The target is the N-acyl amino acid synthase FeeM catalytic core domain-containing protein from Burkholderiales.

Target sequence: MTDAESWDVREGTVVLVARSKLDGMPIGTIRIHTNEVAPLPLEQSFKLPGRFAGLRLAEATRLGVVADSVGSVVKTALFKAYYLYCVAHNVDYMVITARSPLDRMYERLLFKDVDGATGFIPMAHVGGVPHRVLEFHVKEAEALWRTARHPFYRYMSQTEHPDIVVTESDSQLRVASSTSLVADRA

Starting binder sequence: QSFADLTPAEQAIIEVALRALFDDSGALSESDKEHIRAFKANPELRKKLYELLRNQRITKVPDTPDQ

All structures and binding effects here are computed rather than measured, and they may be mistaken.

The first variant makes the binder mutation Ile58→Phe. Ile58 lies on the binder's strand, with its backbone hydrogen-bonded to target Asp163 and Val165 and its side chain among target Leu16, Ala18, Ala77, Leu78, Ala81 and Ile164. The variant scores far below the starting binder, which remains the parent sequence. No reliable bound structure emerges, but the likely problem is a ring too large for this hydrophobic pocket.

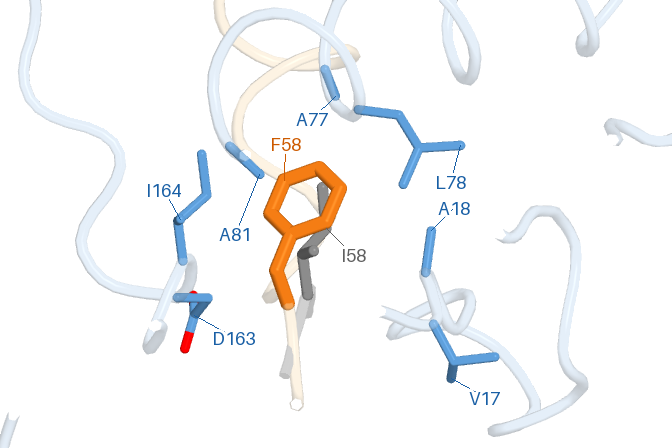
Ile58→Phe overlaid on the parent's pose near target Ala18, Leu78 and Ile164, with the old side chain gray, the new one orange and target residues blue. Only one of the repeated predictions is pictured each time, with dashes for its possible hydrogen bonds; the description keeps to bonds found in a majority of the models.

Thr64→Trp changes a binder loop residue that has no steady contact with the target. The mutation is predicted to weaken binding greatly. The binder can no longer be placed with confidence, and the old contacts do not explain why.

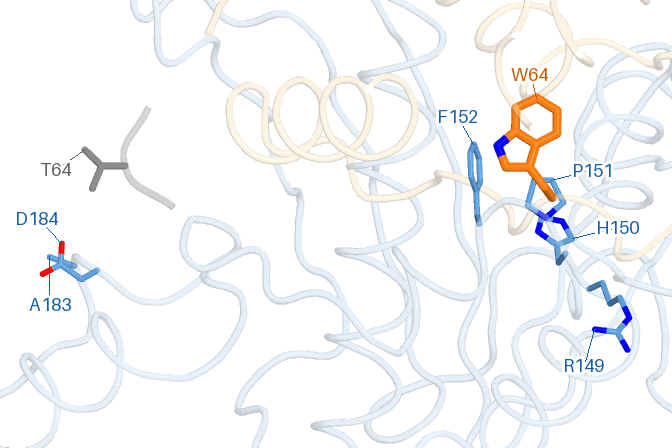
Thr64→Trp overlaid on the parent's pose, with target Arg149, His150, Pro151 and Phe152.

Next comes Phe3→Tyr + Lys60→Arg. Binder Phe3, in a loop, rests on target Ser69, while Lys60 on the strand lies against target Val14, Leu16 and Val166. The pair scores about level with the parent sequence and is not kept. Both new residues retain those contacts, and Arg60 adds a salt bridge to target Glu168. That bridge may be worth little because water competes for surface charges.

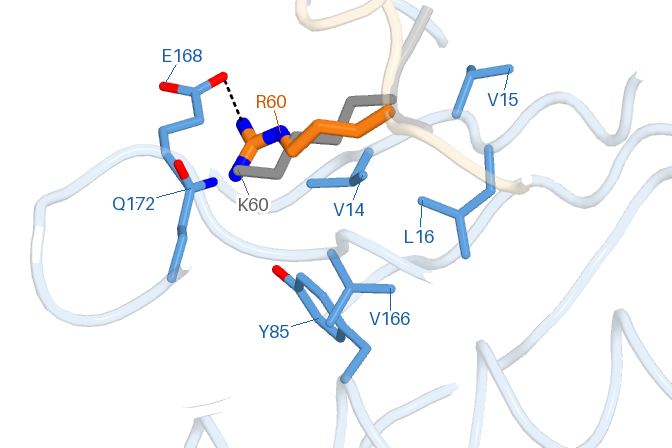
Lys60→Arg with target Val14, Leu16, Val166 and Glu168.

Phe22→Ala + Leu52→Phe removes a ring from the binder's first helix and adds one to its third. Phe22 contacts target Lys75, Thr76, Met105, Leu109 and Phe152, whereas Leu52 only grazes target Val73. Predicted binding is much weaker, with no dependable model of the complex. Losing the broad packing of Phe22 is a plausible cause, although crowding by Phe52 could contribute.

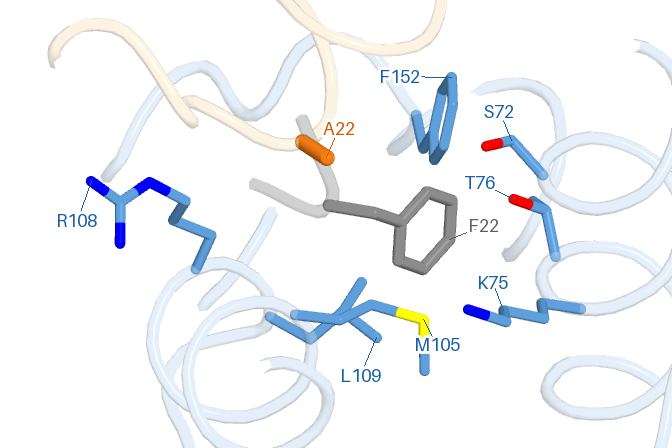
Phe22→Ala with target Lys75, Thr76, Met105, Leu109 and Phe152.

In Leu18→Glu + Arg54→Phe, the first-helix leucine starts out against target Ser72 and Val73, and the third-helix arginine against target His161. This variant scores far below the parent sequence and has no convincing bound arrangement. Burying a carboxylate beside a valine would probably be costly, but the effects of the two mutations cannot be separated.

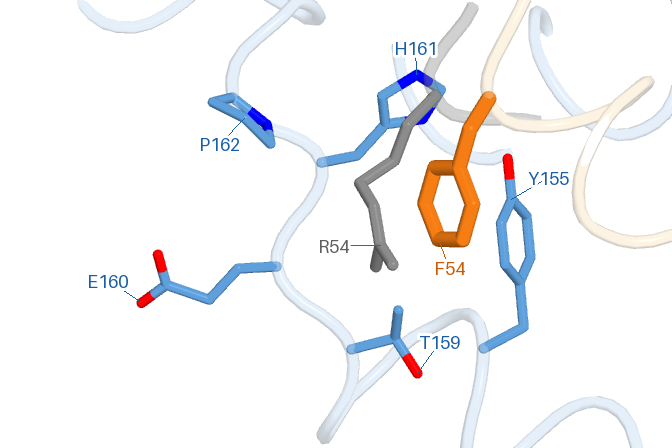
Arg54→Phe with target Thr159, Glu160, His161 and Pro162.

Gln56→Ile acts on the binder's strand, where the glutamine touches target Ile27 and Val74 and makes a backbone hydrogen bond to target His161. The mutation is predicted to strengthen binding, and the variant becomes the parent sequence. Ile56 keeps the hydrogen bond and sits against Val73, Val74 and Ala77 on a target helix. These nonpolar neighbors probably suit a hydrocarbon better than an amide, and a β-branched residue also tends to favor a strand.

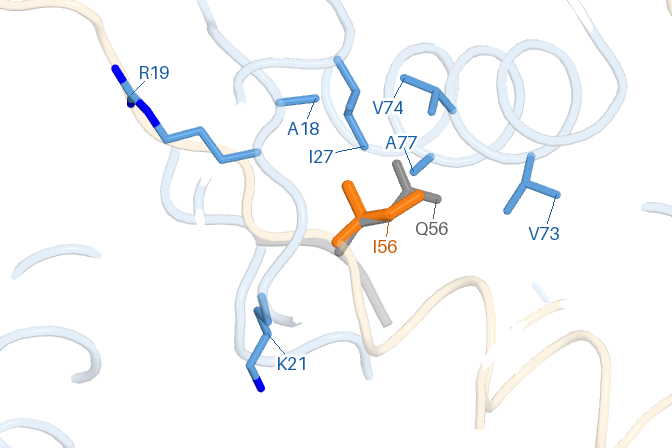
Gln56→Ile with target Ile27, Val73, Val74 and Ala77.

With Ile56 in place, Ile58→Val + Lys60→Val alters the binder residue in the pocket around target Leu78 and the one lying over target Val14 and Leu16. Predicted binding is essentially unchanged, so the parent sequence stays. Val58 loses touch with target Leu16 and Ala77 but keeps the rest of the pocket and its backbone bonds, while Val60 adds target Val166. The pocket seems to tolerate a slightly smaller occupant.

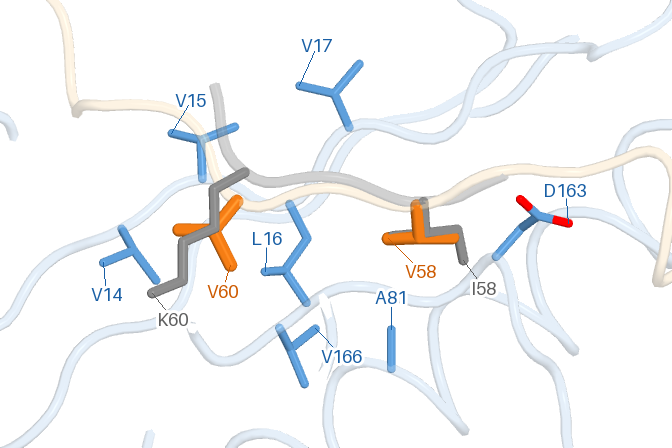
Ile58→Val + Lys60→Val with target Val14, Leu16, Ala81 and Val166.

Thr59→Ser removes a methyl group from a strand residue that pairs with the backbone of target Val17 and touches target Val165. It scores on a par with the parent sequence and is set aside. Ser59 keeps the pairing without the Val165 contact, which suggests that the backbone does most of the work here.

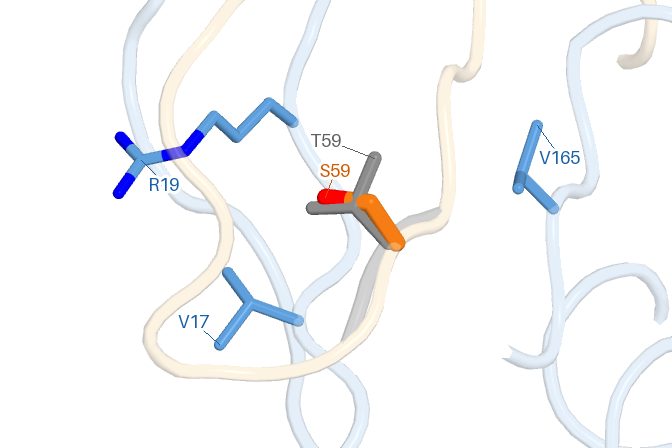
Thr59→Ser with target Val17, Arg19 and Val165.

Arg54→Gln + Asn55→Glu changes the end of the binder's third helix. Arg54 now only brushes target Lys21 and the loop from Thr159 to Asp163, while Asn55 pairs with the Lys21 backbone and touches target Leu22. There is no appreciable change in predicted binding, and neither mutation is retained. Gln54 hydrogen-bonds to target Lys21 and Glu160 and leans on His161; Glu55 keeps the backbone pairing but loses Leu22. The new polar bonds may do little more than replace bonds to water.

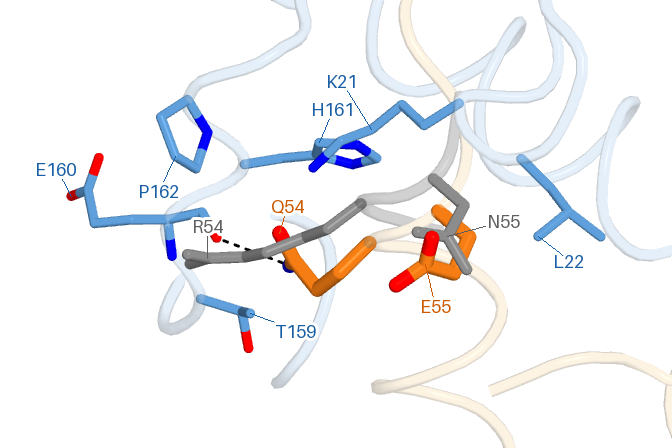
Arg54→Gln + Asn55→Glu with target Lys21, Leu22, Glu160 and His161.

Arg54→Leu + Ile56→Arg replaces the same loosely engaged arginine, along with the isoleucine that meets target Val73, Val74 and Ala77. The combination is predicted to weaken binding sharply and yields no trustworthy complex. A long, charged side chain on that nonpolar patch is the likelier culprit, though Leu54 is not tested alone.

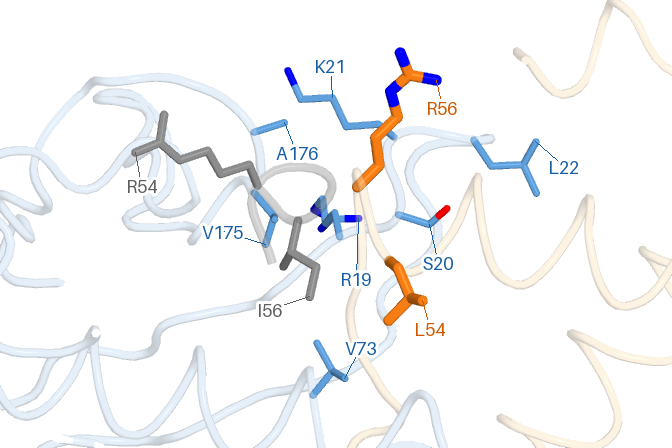
Arg54→Leu + Ile56→Arg with target Arg19, Lys21, Leu22 and Val73.

Arg46→Asn + Ile58→Gly removes a third-helix positive charge that lies against the similarly charged target Arg154, as well as the side chain in the pocket around target Leu78. The variant scores far below the parent sequence, and its position on the target is uncertain. Glycine would leave the pocket empty and make the strand more flexible, probably outweighing any relief from charge repulsion.

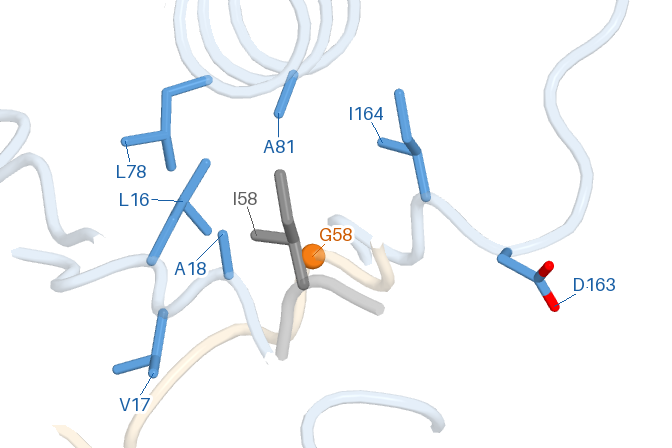
Ile58→Gly with target Leu16, Ala18, Leu78, Ala81 and Ile164.

Tyr50→Phe takes the hydroxyl off a third-helix residue that rests on target Tyr155 and Thr159 and hydrogen-bonds to the Tyr155 backbone. Predicted binding holds steady, and the parent sequence keeps its tyrosine. Phe50 preserves the packing without the hydrogen bond, so the hydroxyl appears dispensable.

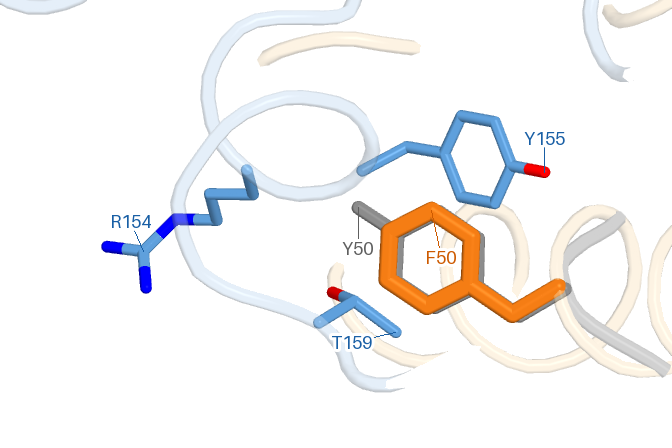
Tyr50→Phe with target Arg154, Tyr155 and Thr159.

The next variant is Leu53→Met + Arg57→Val. Leu53, on the binder's third helix, contacts target Val73, Thr76, Ala77 and Tyr155. Arg57, on the strand, pairs with the backbone of target Arg19, lies against the positive Lys21 and forms a salt bridge with Asp163. Together the mutations score below the parent sequence. Backbone bonds survive at both positions, but Met53 loses Ala77 and Val57 cannot make the salt bridge. Either loss could account for the decline.

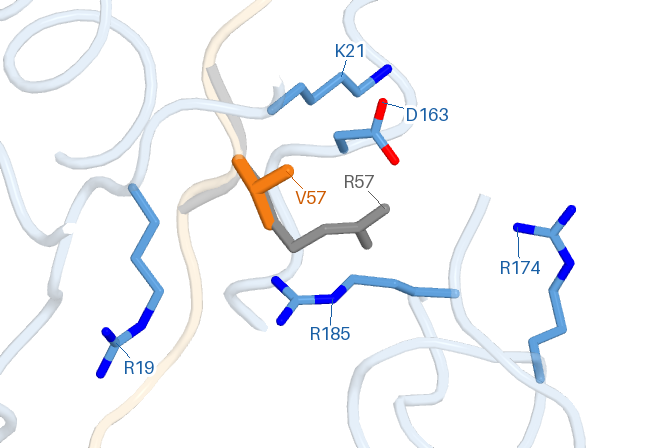
Arg57→Val with target Arg19, Lys21 and Asp163.

Ala20→Gly + Ile56→Ala shortens two binder residues. Ala20, in the first helix, makes a backbone hydrogen bond to target Arg108, and Ile56 covers target Val73, Val74 and Ala77. This variant is predicted to weaken binding. Gly20 hardly reaches Arg108, and Ala56 keeps only its backbone bond to target His161. Uncovering the nonpolar patch is a reason consistent with the other variants at position 56, although glycine may also loosen the helix.

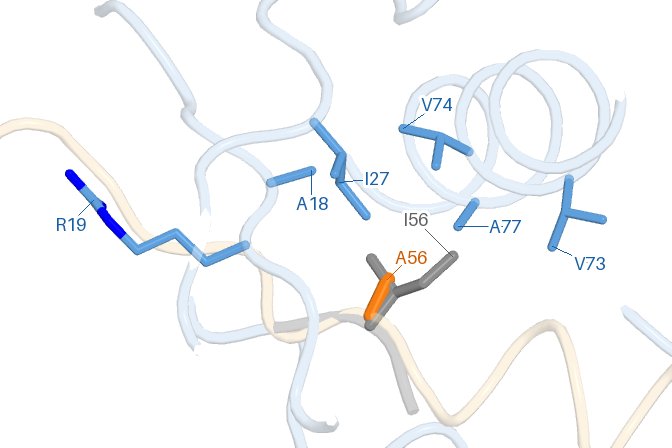
Ile56→Ala with target Val73, Val74 and Ala77.

Glu15→Gln + Ile58→Tyr changes a first-helix residue that touches and hydrogen-bonds to target Ser69, together with the occupant of the pocket around target Leu78. It scores far below the parent sequence, with no credible binding geometry. As with phenylalanine at position 58, an aromatic ring probably does not fit.

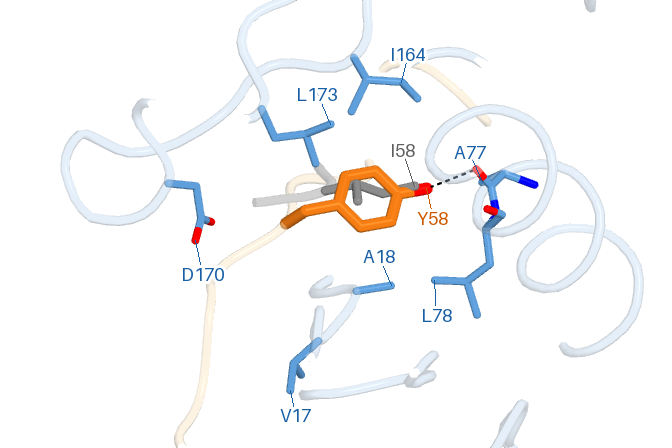
Ile58→Tyr with target Ala18, Ala77, Leu78 and Ile164.

Glu15→Gln + Lys60→Val repeats the mutation beside target Ser69, now paired with one at the lysine over target Val14 and Leu16. The variant roughly ties with the parent sequence and is not carried forward. Gln15 touches Ser69 without the hydrogen bond, Val60 adds target Val166, and binder Asp63 gains a salt bridge to target Arg31. Since Gln15 is tolerated here, Tyr58 looks like the main cause of the preceding drop.

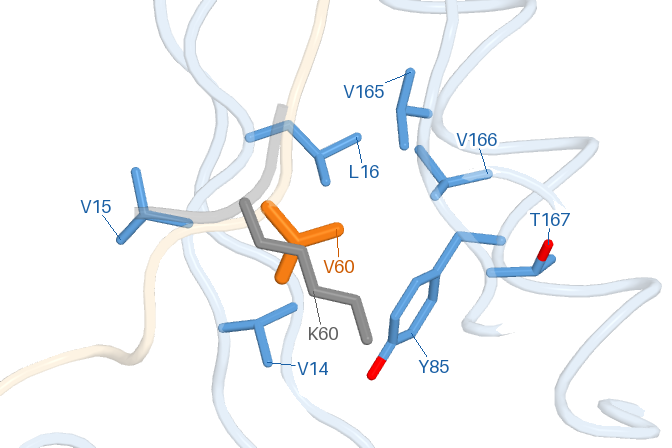
Lys60→Val with target Val14, Leu16 and Val166.

Leu21→Val + Ile58→Val trims two hydrophobic side chains. Leu21, on the binder's first helix, lies against target His150, Pro151 and Phe152, while Ile58 fills the pocket around target Leu78. The pair scores above the parent sequence and replaces it. Val21 exchanges Pro151 for target Leu109, and Val58 keeps its pocket contacts except for target Ala77. Elsewhere, binder Phe3 reaches target Val73 and binder Phe39 reaches target Phe152. Because Val58 appeared earlier in a neutral variant, Val21 may be helping the helices settle against the target, but no variant isolates it.

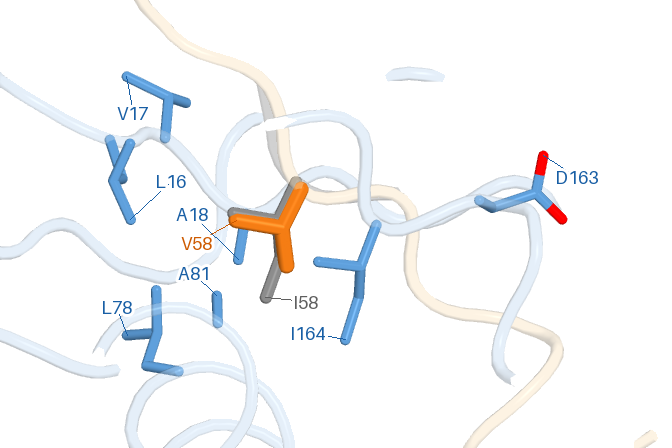
Ile58→Val with target Leu16, Ala18, Leu78, Ala81 and Ile164.

Leu45→Val + Lys60→Pro changes a third-helix residue with no lasting target contact and the strand lysine, which now touches target Leu16 and Val166. The variant is predicted to strengthen binding, and both mutations are kept. Val45 still makes no steady contact, Pro60 touches only Leu16, and binder Asp23 regains a backbone hydrogen bond to target Arg108. These contacts do not clearly explain the gain. Proline may hold the strand's end in a suitable shape, or Val45 may adjust the binder's own packing.

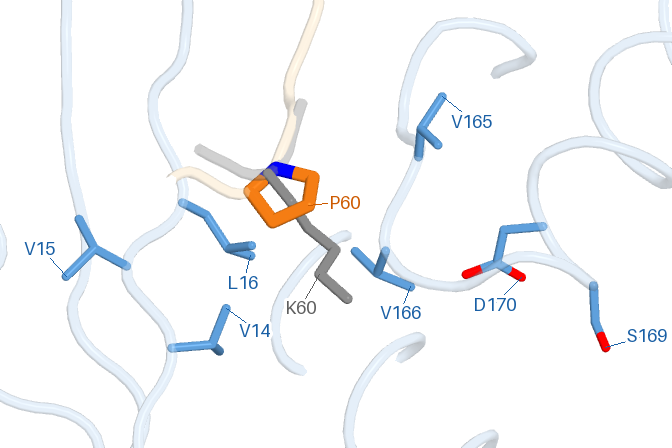
Lys60→Pro with target Val14, Leu16 and Val166.

That variant is the best design overall. It carries Leu21→Val + Leu45→Val + Gln56→Ile + Ile58→Val + Lys60→Pro, scores far above the starting binder, and has a confidently predicted interface.

Final binder sequence: QSFADLTPAEQAIIEVALRAVFDDSGALSESDKEHIRAFKANPEVRKKLYELLRNIRVTPVPDTPDQ

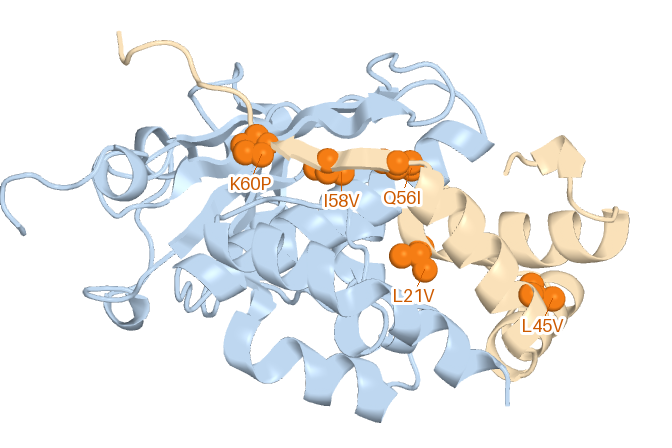
The whole final complex, with the target pale blue, the binder pale orange and side chains that differ from the start as orange spheres.

Against this target, the predictions favor a binder whose residues 55 to 61 form backbone hydrogen bonds with target Val15, Val17, Arg19 and Lys21 on one side and His161, Asp163 and Val165 on the other. Position 56 does best with a branched hydrophobic side chain such as isoleucine against target Val73, Val74 and Ala77, the only gain traced to a single mutation. Position 58 suits valine or isoleucine in the pocket around target Leu78. Position 59 accepts threonine or serine, and position 60 accepts several residues, including the proline of the best design. Arg57, facing target Asp163, and Leu53 are worth keeping, although they are only tested together.

On the binder's helices, the favored design places Leu18 on target Val73, a compact Val21 and an aromatic Phe22 against target Leu109 and Phe152, and an aromatic residue at position 50 on target Tyr155. The evidence for positions 18, 21 and 22 comes from paired mutations and is less direct.

The predictions argue against an aromatic residue or glycine at binder position 58, arginine or alanine at 56, and tryptophan at 64, and more tentatively against a charge at 18 or loss of the ring at 22. Variants that add polar side-chain contacts at the rim show little predicted benefit, so the priority is well-sized hydrophobic side chains around an intact backbone pairing.